Changing a nanobody against a DUF4232 domain

The surface this nanobody covers, on a DUF4232 domain-containing protein from Actinomycetes, is a patch of largely hydrophobic strands bordered by loops. All structures and binding outcomes here are computed, not measured.

Target sequence: MGAGQLYVTVVFTNSSGIACALTGYPGVSYVTESGDQSGNPATRAEGPVQTVTLQPGDQASALLHDSNGIGGYDPAQCKLSPAAGLRIYPPDQTASLFLPWQTQHCAGPDIHSLTIGPIHPGTAPRG

Starting nanobody: QVQLQESGGGLVQAGGSLRLSCAASGNPEDINVMGWYRQAPGKEREFVAAINIGGIALYADSVKGRFTISRDNAKNTVYLQMNSLKPEDTAVYYCASGLGLYWGQGTQVTVSS

A model of the two together, with the target as the first chain:
């Protein structure tokens, strides 16, 4: 897999029977097969912060971006590493979700290529 | 230790519906996140849906709008309601918990045209 920009829309669905609210930014990091964090967690992209009320079945989303600078970093800085997927915390929650995705990424301690935008209603990046 | 038991698979015509169940027992920490994966013949296993103990779910794009994951925390059971089934949904469906540390034996879903 070569260098390139990666965008993923993370869609959260309220699959419970009661309304809930999400405010702010999801927490996102790559994880190894054992569940350990790989590399730095996503930093927060600028954007309007709002409270999204979700009735059962409603969806909210946030835009994840990885600049994916594998080819642009020195190998010693990148420390290219396998990931088993993404660990995702909905805003203000301590119960994570796991989105499986076998991939490679720069896991070096100085790499900050992963960013996450604020949550908004619906599945489109624009409100 | 976690034990997972799937049920509800079968043969169904395209456009039909099917509901899978996965009963879990074992360490409560290992079942806070549960989900469904599937594997069609000759293809790699793919993610379908996951749900955390708070009821927030993620879905693969290929099933969004057609499949609904839910859980009954009192019964430690996760369900996958599959509507508008297509032949492309034919696969063995696996329940998983933890970061894929525990897997069920799988249940076959076959969608005929």
């Amino acid at each position: 897999m070569g260098a390139g920009q990666l965008y993923v829309t993370v869609v959260f669905t309220n699959s419970s029977g009661i309304a809930c609210a999400l405010t702010g930014y999801p927490g996102v990091s790559y994880v190894t097969e054992s569940g350990d964090q790989s590399g730095n967690p996503a930093t927060r992209a600028e954007g309007p912060v709002q409270t999204v009320t979700l009735q059962p079945g409603d969806q909210a989303s946030a835009l994840l971006h990885d600049s994916n600078g594998i080819g642009g970093y020195d190998p010693a800085q990148c420390k290219l590493s396998p990931a088993a997927g993404l660990r995702i915390y909905p805003p203000d929650q301590t119960a994570s979700l796991f989105l499986p995705w076998q991939t490679q990424h720069c896991a070096g301690p100085d790499i900050h290529s992963l960013t996450i935008g604020p949550i908004h209603p619906g599945t489109a990046p624009r409100g | 230790q976690v034990q997972l038991q799937e049920s509800g698979g079968g043969l169904v015509q395209a456009g039909g519906s099917l509901r899978l169940s996965c009963a879990a027992s074992g360490n409560p920490e290992d079942i806070n996140v549960m989900g469904w994966y599937r594997q069609a013949p000759g293809k790699e296993r793919e993610f379908v849906a996951a749900i955390n103990i708070g009821g927030i779910a993620l879905y693969a794009d290929s099933v969004k709008g057609r499949f609904t994951i839910s859980r009954d925390n009192a019964k430690n059971t996760v369900y996958l309601q599959m509507n508008s089934l297509k032949p492309e949904d034919t696969a063995v469906y696996y329940c998983a918990s933890g970061l894929g540390l525990y897997w069920g034996q799988g249940t076959q879903v076959t969608v005929s045209s």

Numbering is sequential along each chain, with no antibody scheme. At the start, the binder's CDR2 makes most of the contacts. Its G55 and A57 form backbone hydrogen bonds with target S15 and T13, while its I56 and L58 rest against target F12. The binder's framework residues Y37 and F47 cover target P100. The starting design serves as the current lead until a candidate improves on it.

1. What does I56→M do in CDR2? Prediction: predicted affinity rises sharply. Isoleucine touches target F12 and P90, whereas methionine keeps both and adds T13, L22, L54 and L97. Its longer, flexible side chain probably reaches further into this hydrophobic patch. This candidate becomes the current lead.

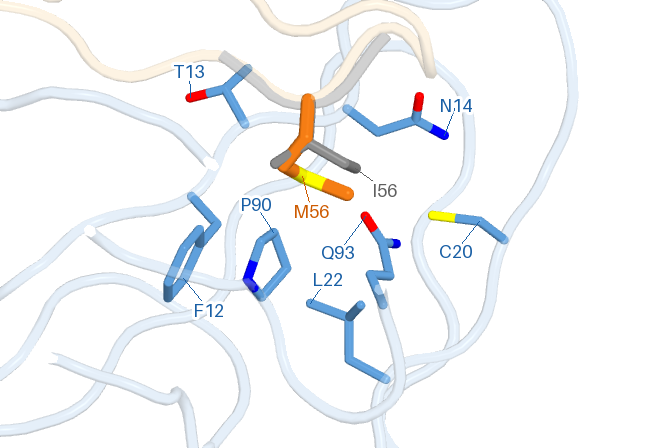
I56→M near target F12, L22 and P90, with the old side chain gray, the new one orange and target residues blue. Each close-up shows one of several predicted models, with close polar atoms joined by dashes; the text counts only contacts that most of the models share.

2. What follows from N32→D + V33→I in CDR1? Prediction: the pair is predicted to strengthen binding. Valine only grazes target S96, L97 and F98, while isoleucine, one carbon larger, settles against S96 and L97. Neither residue at binder position 32 makes a lasting contact. Closer packing is a plausible cause, though the changes are not tested separately. Both are carried forward.

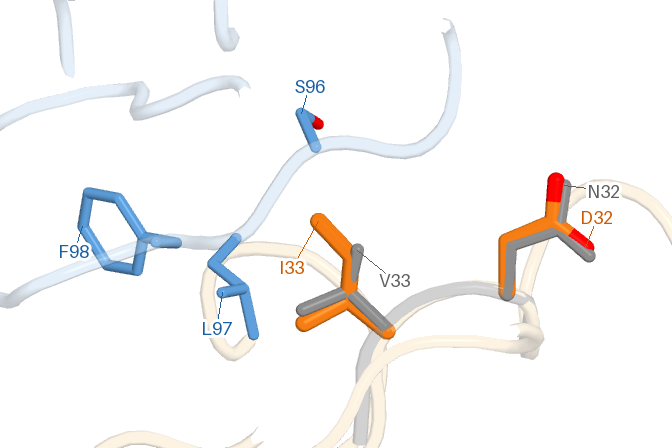
N32→D + V33→I, with target S96, L97 and F98.

3. How does CDR2 respond to N52→R + L58→I? Prediction: predicted affinity falls steeply. In the current lead, N52 hydrogen-bonds to the backbone of target A95 and touches A95 and L97, while L58 lies against target F12 and L97. The candidate has no reliable modelled position on the target, so its contacts are unknown and neither change can be singled out. The current lead stays.

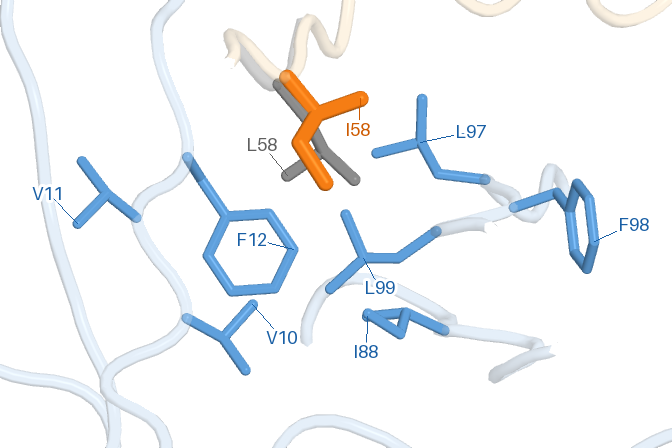
L58→I laid onto the earlier design's pose, near target F12, I88 and L97.

4. What about N52→A alone? Prediction: this is predicted to weaken binding greatly, and the modelled complex is uncertain. Alanine has no amide to offer the backbone of target A95, and less bulk to set against L97. Either loss could matter, and the change is dropped.

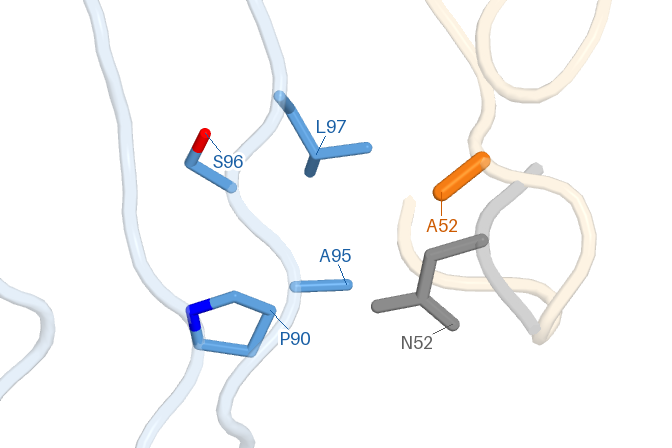
N52→A, with target P90, A95, S96 and L97.

5. And N52→T, which keeps a polar group? Prediction: again predicted affinity falls a long way, with no dependable placement on the target. Threonine can hydrogen-bond, but it is shorter than asparagine and branches near the backbone. The target's A95 loop seems to require asparagine's particular reach and shape, so N52 stays.

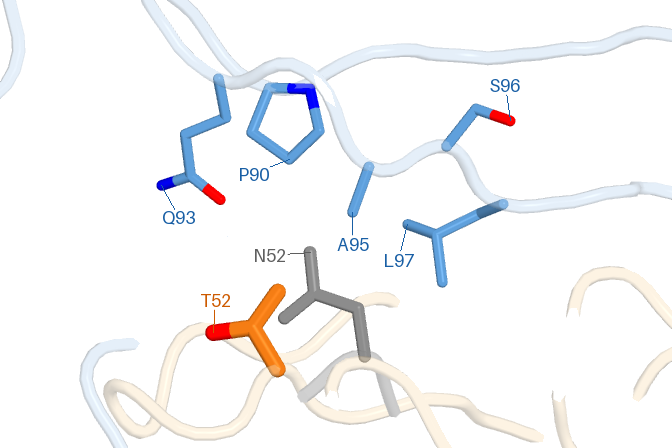
N52→T, with target Q93, A95 and L97.

6. What happens with L58→S? Prediction: a large fall in predicted affinity follows, and the binder's placement becomes doubtful. Leucine covers target F12 and L97, and a small, polar serine would probably leave these nonpolar side chains poorly covered. The current lead keeps leucine.

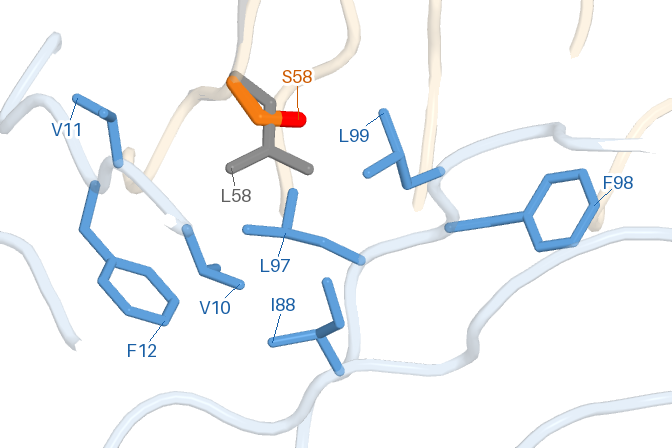
L58→S, with target F12, I88, L97 and L99.

7. Where does M56→T take the design? Prediction: it is predicted to weaken binding severely, and no trustworthy arrangement of the complex emerges. Threonine is probably too short and polar to span target F12, L22, L54 and P90 as methionine does. The ordering of methionine above isoleucine above threonine suggests that hydrophobic reach matters here. M56 remains.

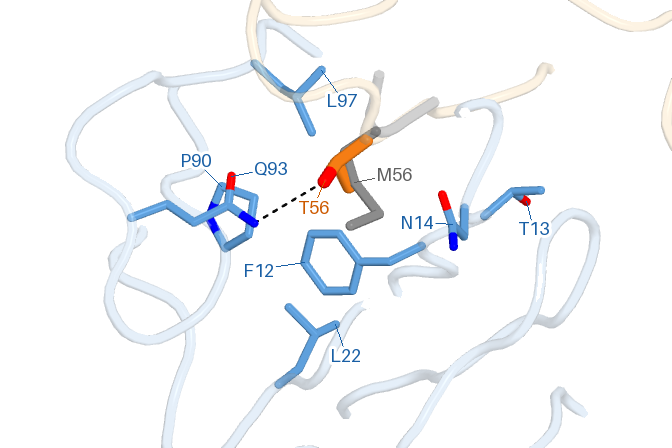
M56→T, with target F12, L22, P90 and L97.

8. What comes of I33→T + L58→V? Prediction: predicted affinity falls. Threonine trades packing against target S96 and L97 for a hydrogen bond to the S96 backbone. Valine keeps target L97 and picks up target L99, but loses F12. Binder N52 also gains a hydrogen bond to target Q93. The new bonds apparently do not repay the lost packing, although the cost cannot be divided between the changes. Neither is kept.

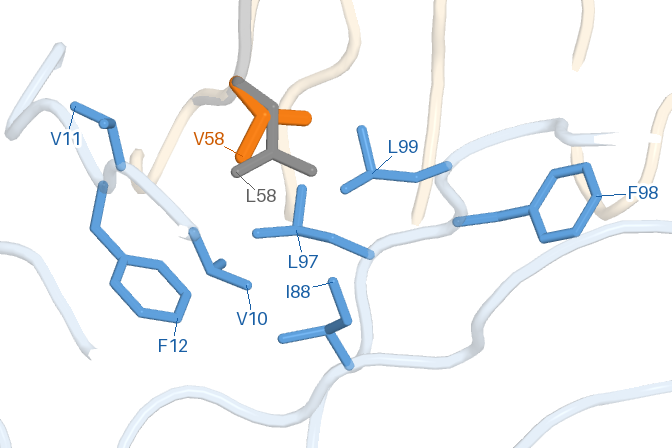
L58→V, with target F12, L97 and L99.

9. How does CDR1 take I33→W? Prediction: predicted affinity drops heavily. Tryptophan keeps target S96 and L97, adds P90 and A95, and hydrogen-bonds to the A95 backbone. Binder D32, Y37 and E44 gain contacts too. However, binder N52 loses its own bond to A95 and its contact with L97, and binder M56 leaves P90. The large ring appears to crowd out CDR2, so isoleucine stays.

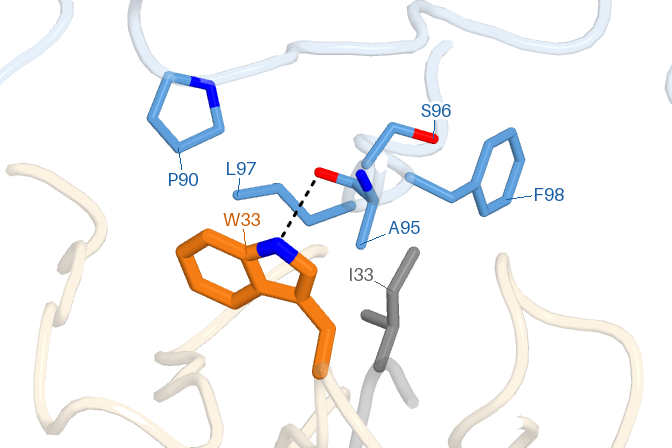
I33→W, with target P90, A95, S96 and L97.

10. Turning to CDR3, what does the binder's L99→I do? Prediction: the change is predicted to strengthen binding. Leucine touches target G35 and F98, while isoleucine keeps F98 and exchanges G35 for E33 and S34. Size and hydrophobicity are alike, so the different branching may simply fit this target loop better. The candidate becomes the current lead.

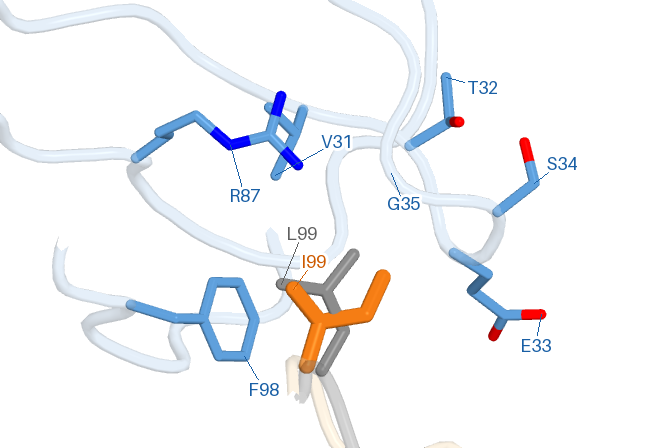
Binder L99→I, with target E33, S34, G35 and F98.

11. Back in CDR2, what is the effect of A57→V? Prediction: predicted affinity falls sharply, and the binder cannot be placed with confidence. Alanine's contact is a backbone hydrogen bond with target T13. Valine has the same backbone groups, so its branched side chain may obstruct the close approach that this bond needs. A57 is retained.

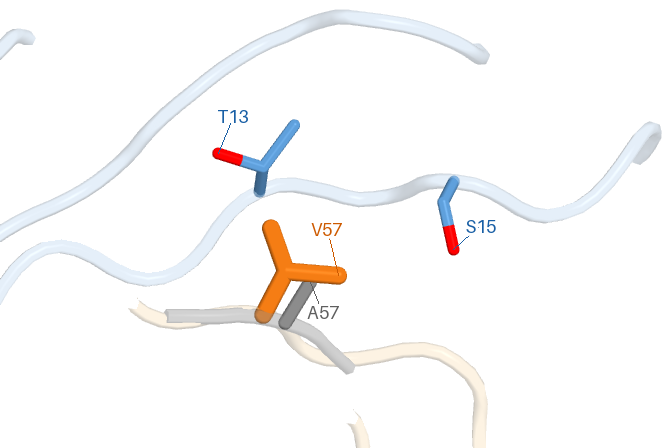
A57→V, with target T13 and S15.

12. What does G98→D bring to CDR3? Prediction: predicted affinity is essentially unchanged. Glycine only brushes target F98, whereas aspartate forms a salt bridge with target R87. Meanwhile, binder I99 loses contact with target E33. That loss, or the cost of drawing charges out of water, may offset the new pairing. The current lead stands.

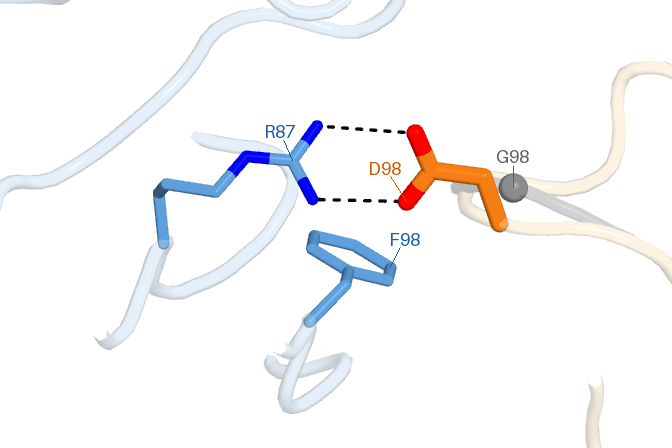
G98→D, with target R87 and F98.

13. How does I51→K + L101→G fare? Prediction: together they are predicted to weaken binding substantially. In CDR2, I51 hardly meets target S15 and L97, while lysine touches S15 and hydrogen-bonds to its backbone. In CDR3, glycine gives up leucine's faint contact with target E33. Despite some new contacts elsewhere, binder M56 loses target F12, T13 and L22. That displacement may explain the result, but neither change is isolated, and both are discarded.

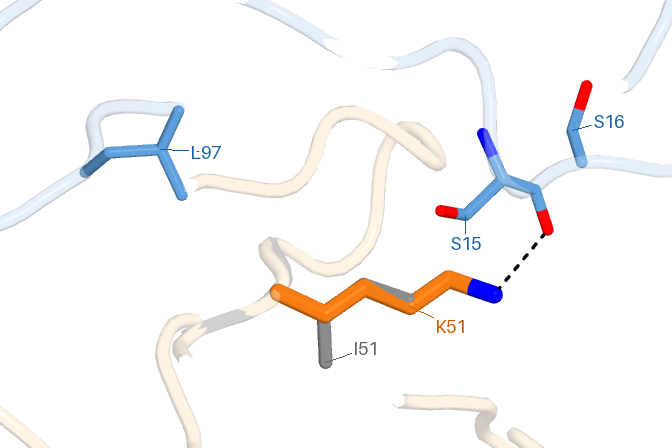
I51→K, with target S15, S16 and L97.

14. What results from G55→A + L58→M in CDR2? Prediction: predicted affinity holds about level. Alanine preserves the backbone bond with target S15 and adds contact with S16. Leucine 58, which in the current lead contacts only target L97, gives way to a methionine that also reaches target I88 and L99. Binder M56 loses target L54. A long nonpolar side chain seems acceptable at 58, but the pair is not adopted.

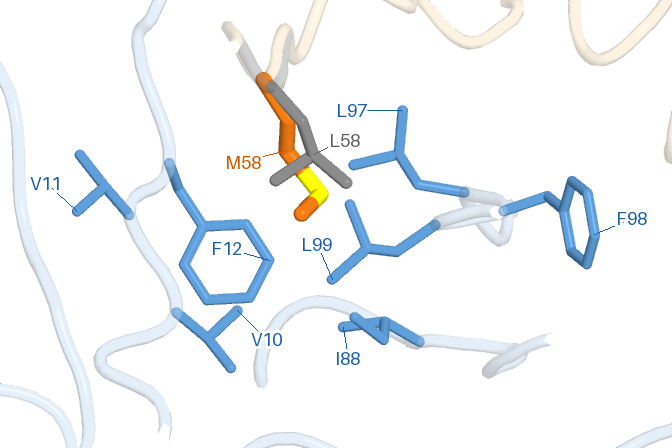
L58→M, with target I88, L97 and L99.

15. What about G54→Q + G55→Y, also in CDR2? Prediction: predicted affinity scarcely moves. Glycine 54 just skims target S16, whereas glutamine hydrogen-bonds with target Q93, T94 and A95. Tyrosine keeps the backbone bond with target S15 and leans on S16. Binder N52 and M56 both gain target Q93, while M56 loses target L54. The contacts do not explain why so many additions yield so little. Both glycines stay.

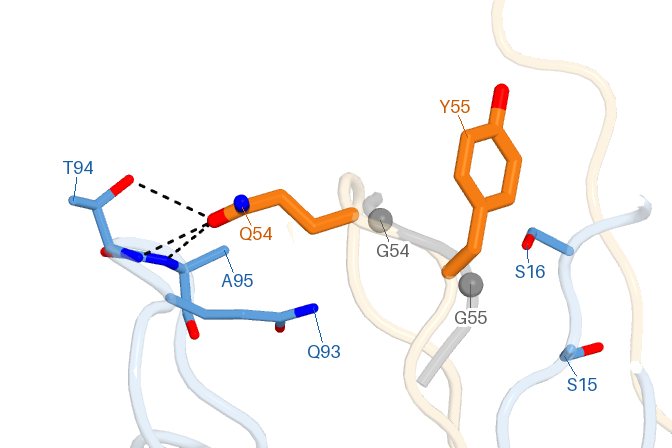
G54→Q + G55→Y, with target S15, S16, Q93, T94 and A95.

16. What does I33→W do now that the binder carries I99? Prediction: once more it is predicted to weaken binding greatly. Tryptophan again extends beyond target S96 and L97 to P90 and A95, bonding to the A95 backbone. Binder N52 loses that bond and its packing against A95 and L97, though M56 keeps P90 this time. Displacement of N52 is common to both tryptophan candidates, making it the likelier cause. The change is set aside.

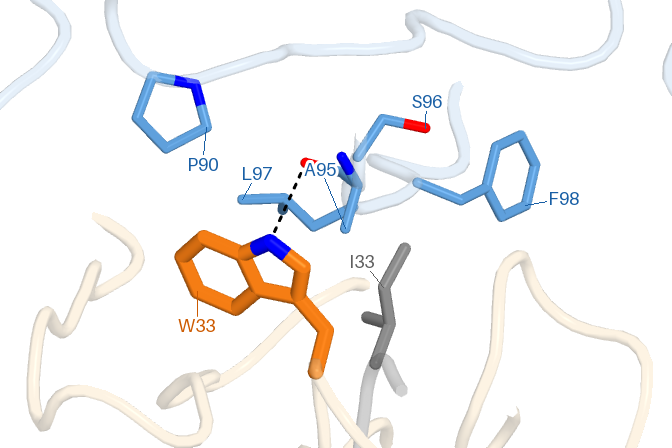
I33→W, with target P90, A95, S96, L97 and F98.

The best design overall is candidate 10, carrying N32→D + V33→I + I56→M + L99→I. Its predicted affinity is far above that of the start, and its interface is modelled with confidence.

Final nanobody: QVQLQESGGGLVQAGGSLRLSCAASGNPEDIDIMGWYRQAPGKEREFVAAINIGGMALYADSVKGRFTISRDNAKNTVYLQMNSLKPEDTAVYYCASGIGLYWGQGTQVTVSS

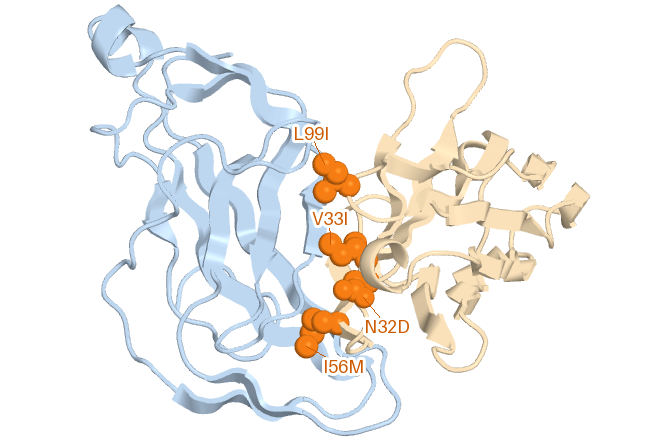
The whole final complex, with the target pale blue, the binder pale orange and side chains that differ from the start as orange spheres.

What, then, does this target want? The predictions favor a CDR2 with methionine at 56 to span target F12, L22, L54 and P90, asparagine at 52 for the target's A95 backbone, and leucine, or perhaps methionine, at 58 over target L97. They favor a small alanine at 57, where the backbone pairs with target T13, while 55 keeps its backbone bond to target S15 even with larger side chains. Isoleucine suits binder positions 33 and 99, beside target L97 and F98 respectively. The framework aromatics Y37 and F47 cover target P100, though neither is varied.

The predictions argue against short polar residues at 56 or 58, valine at 57, tryptophan at 33, and the replacements tried for N52. Added hydrogen bonds and a salt bridge bring no predicted gain in these candidates, whereas the favored designs refine hydrophobic packing and leave N52 and M56 seated on the target.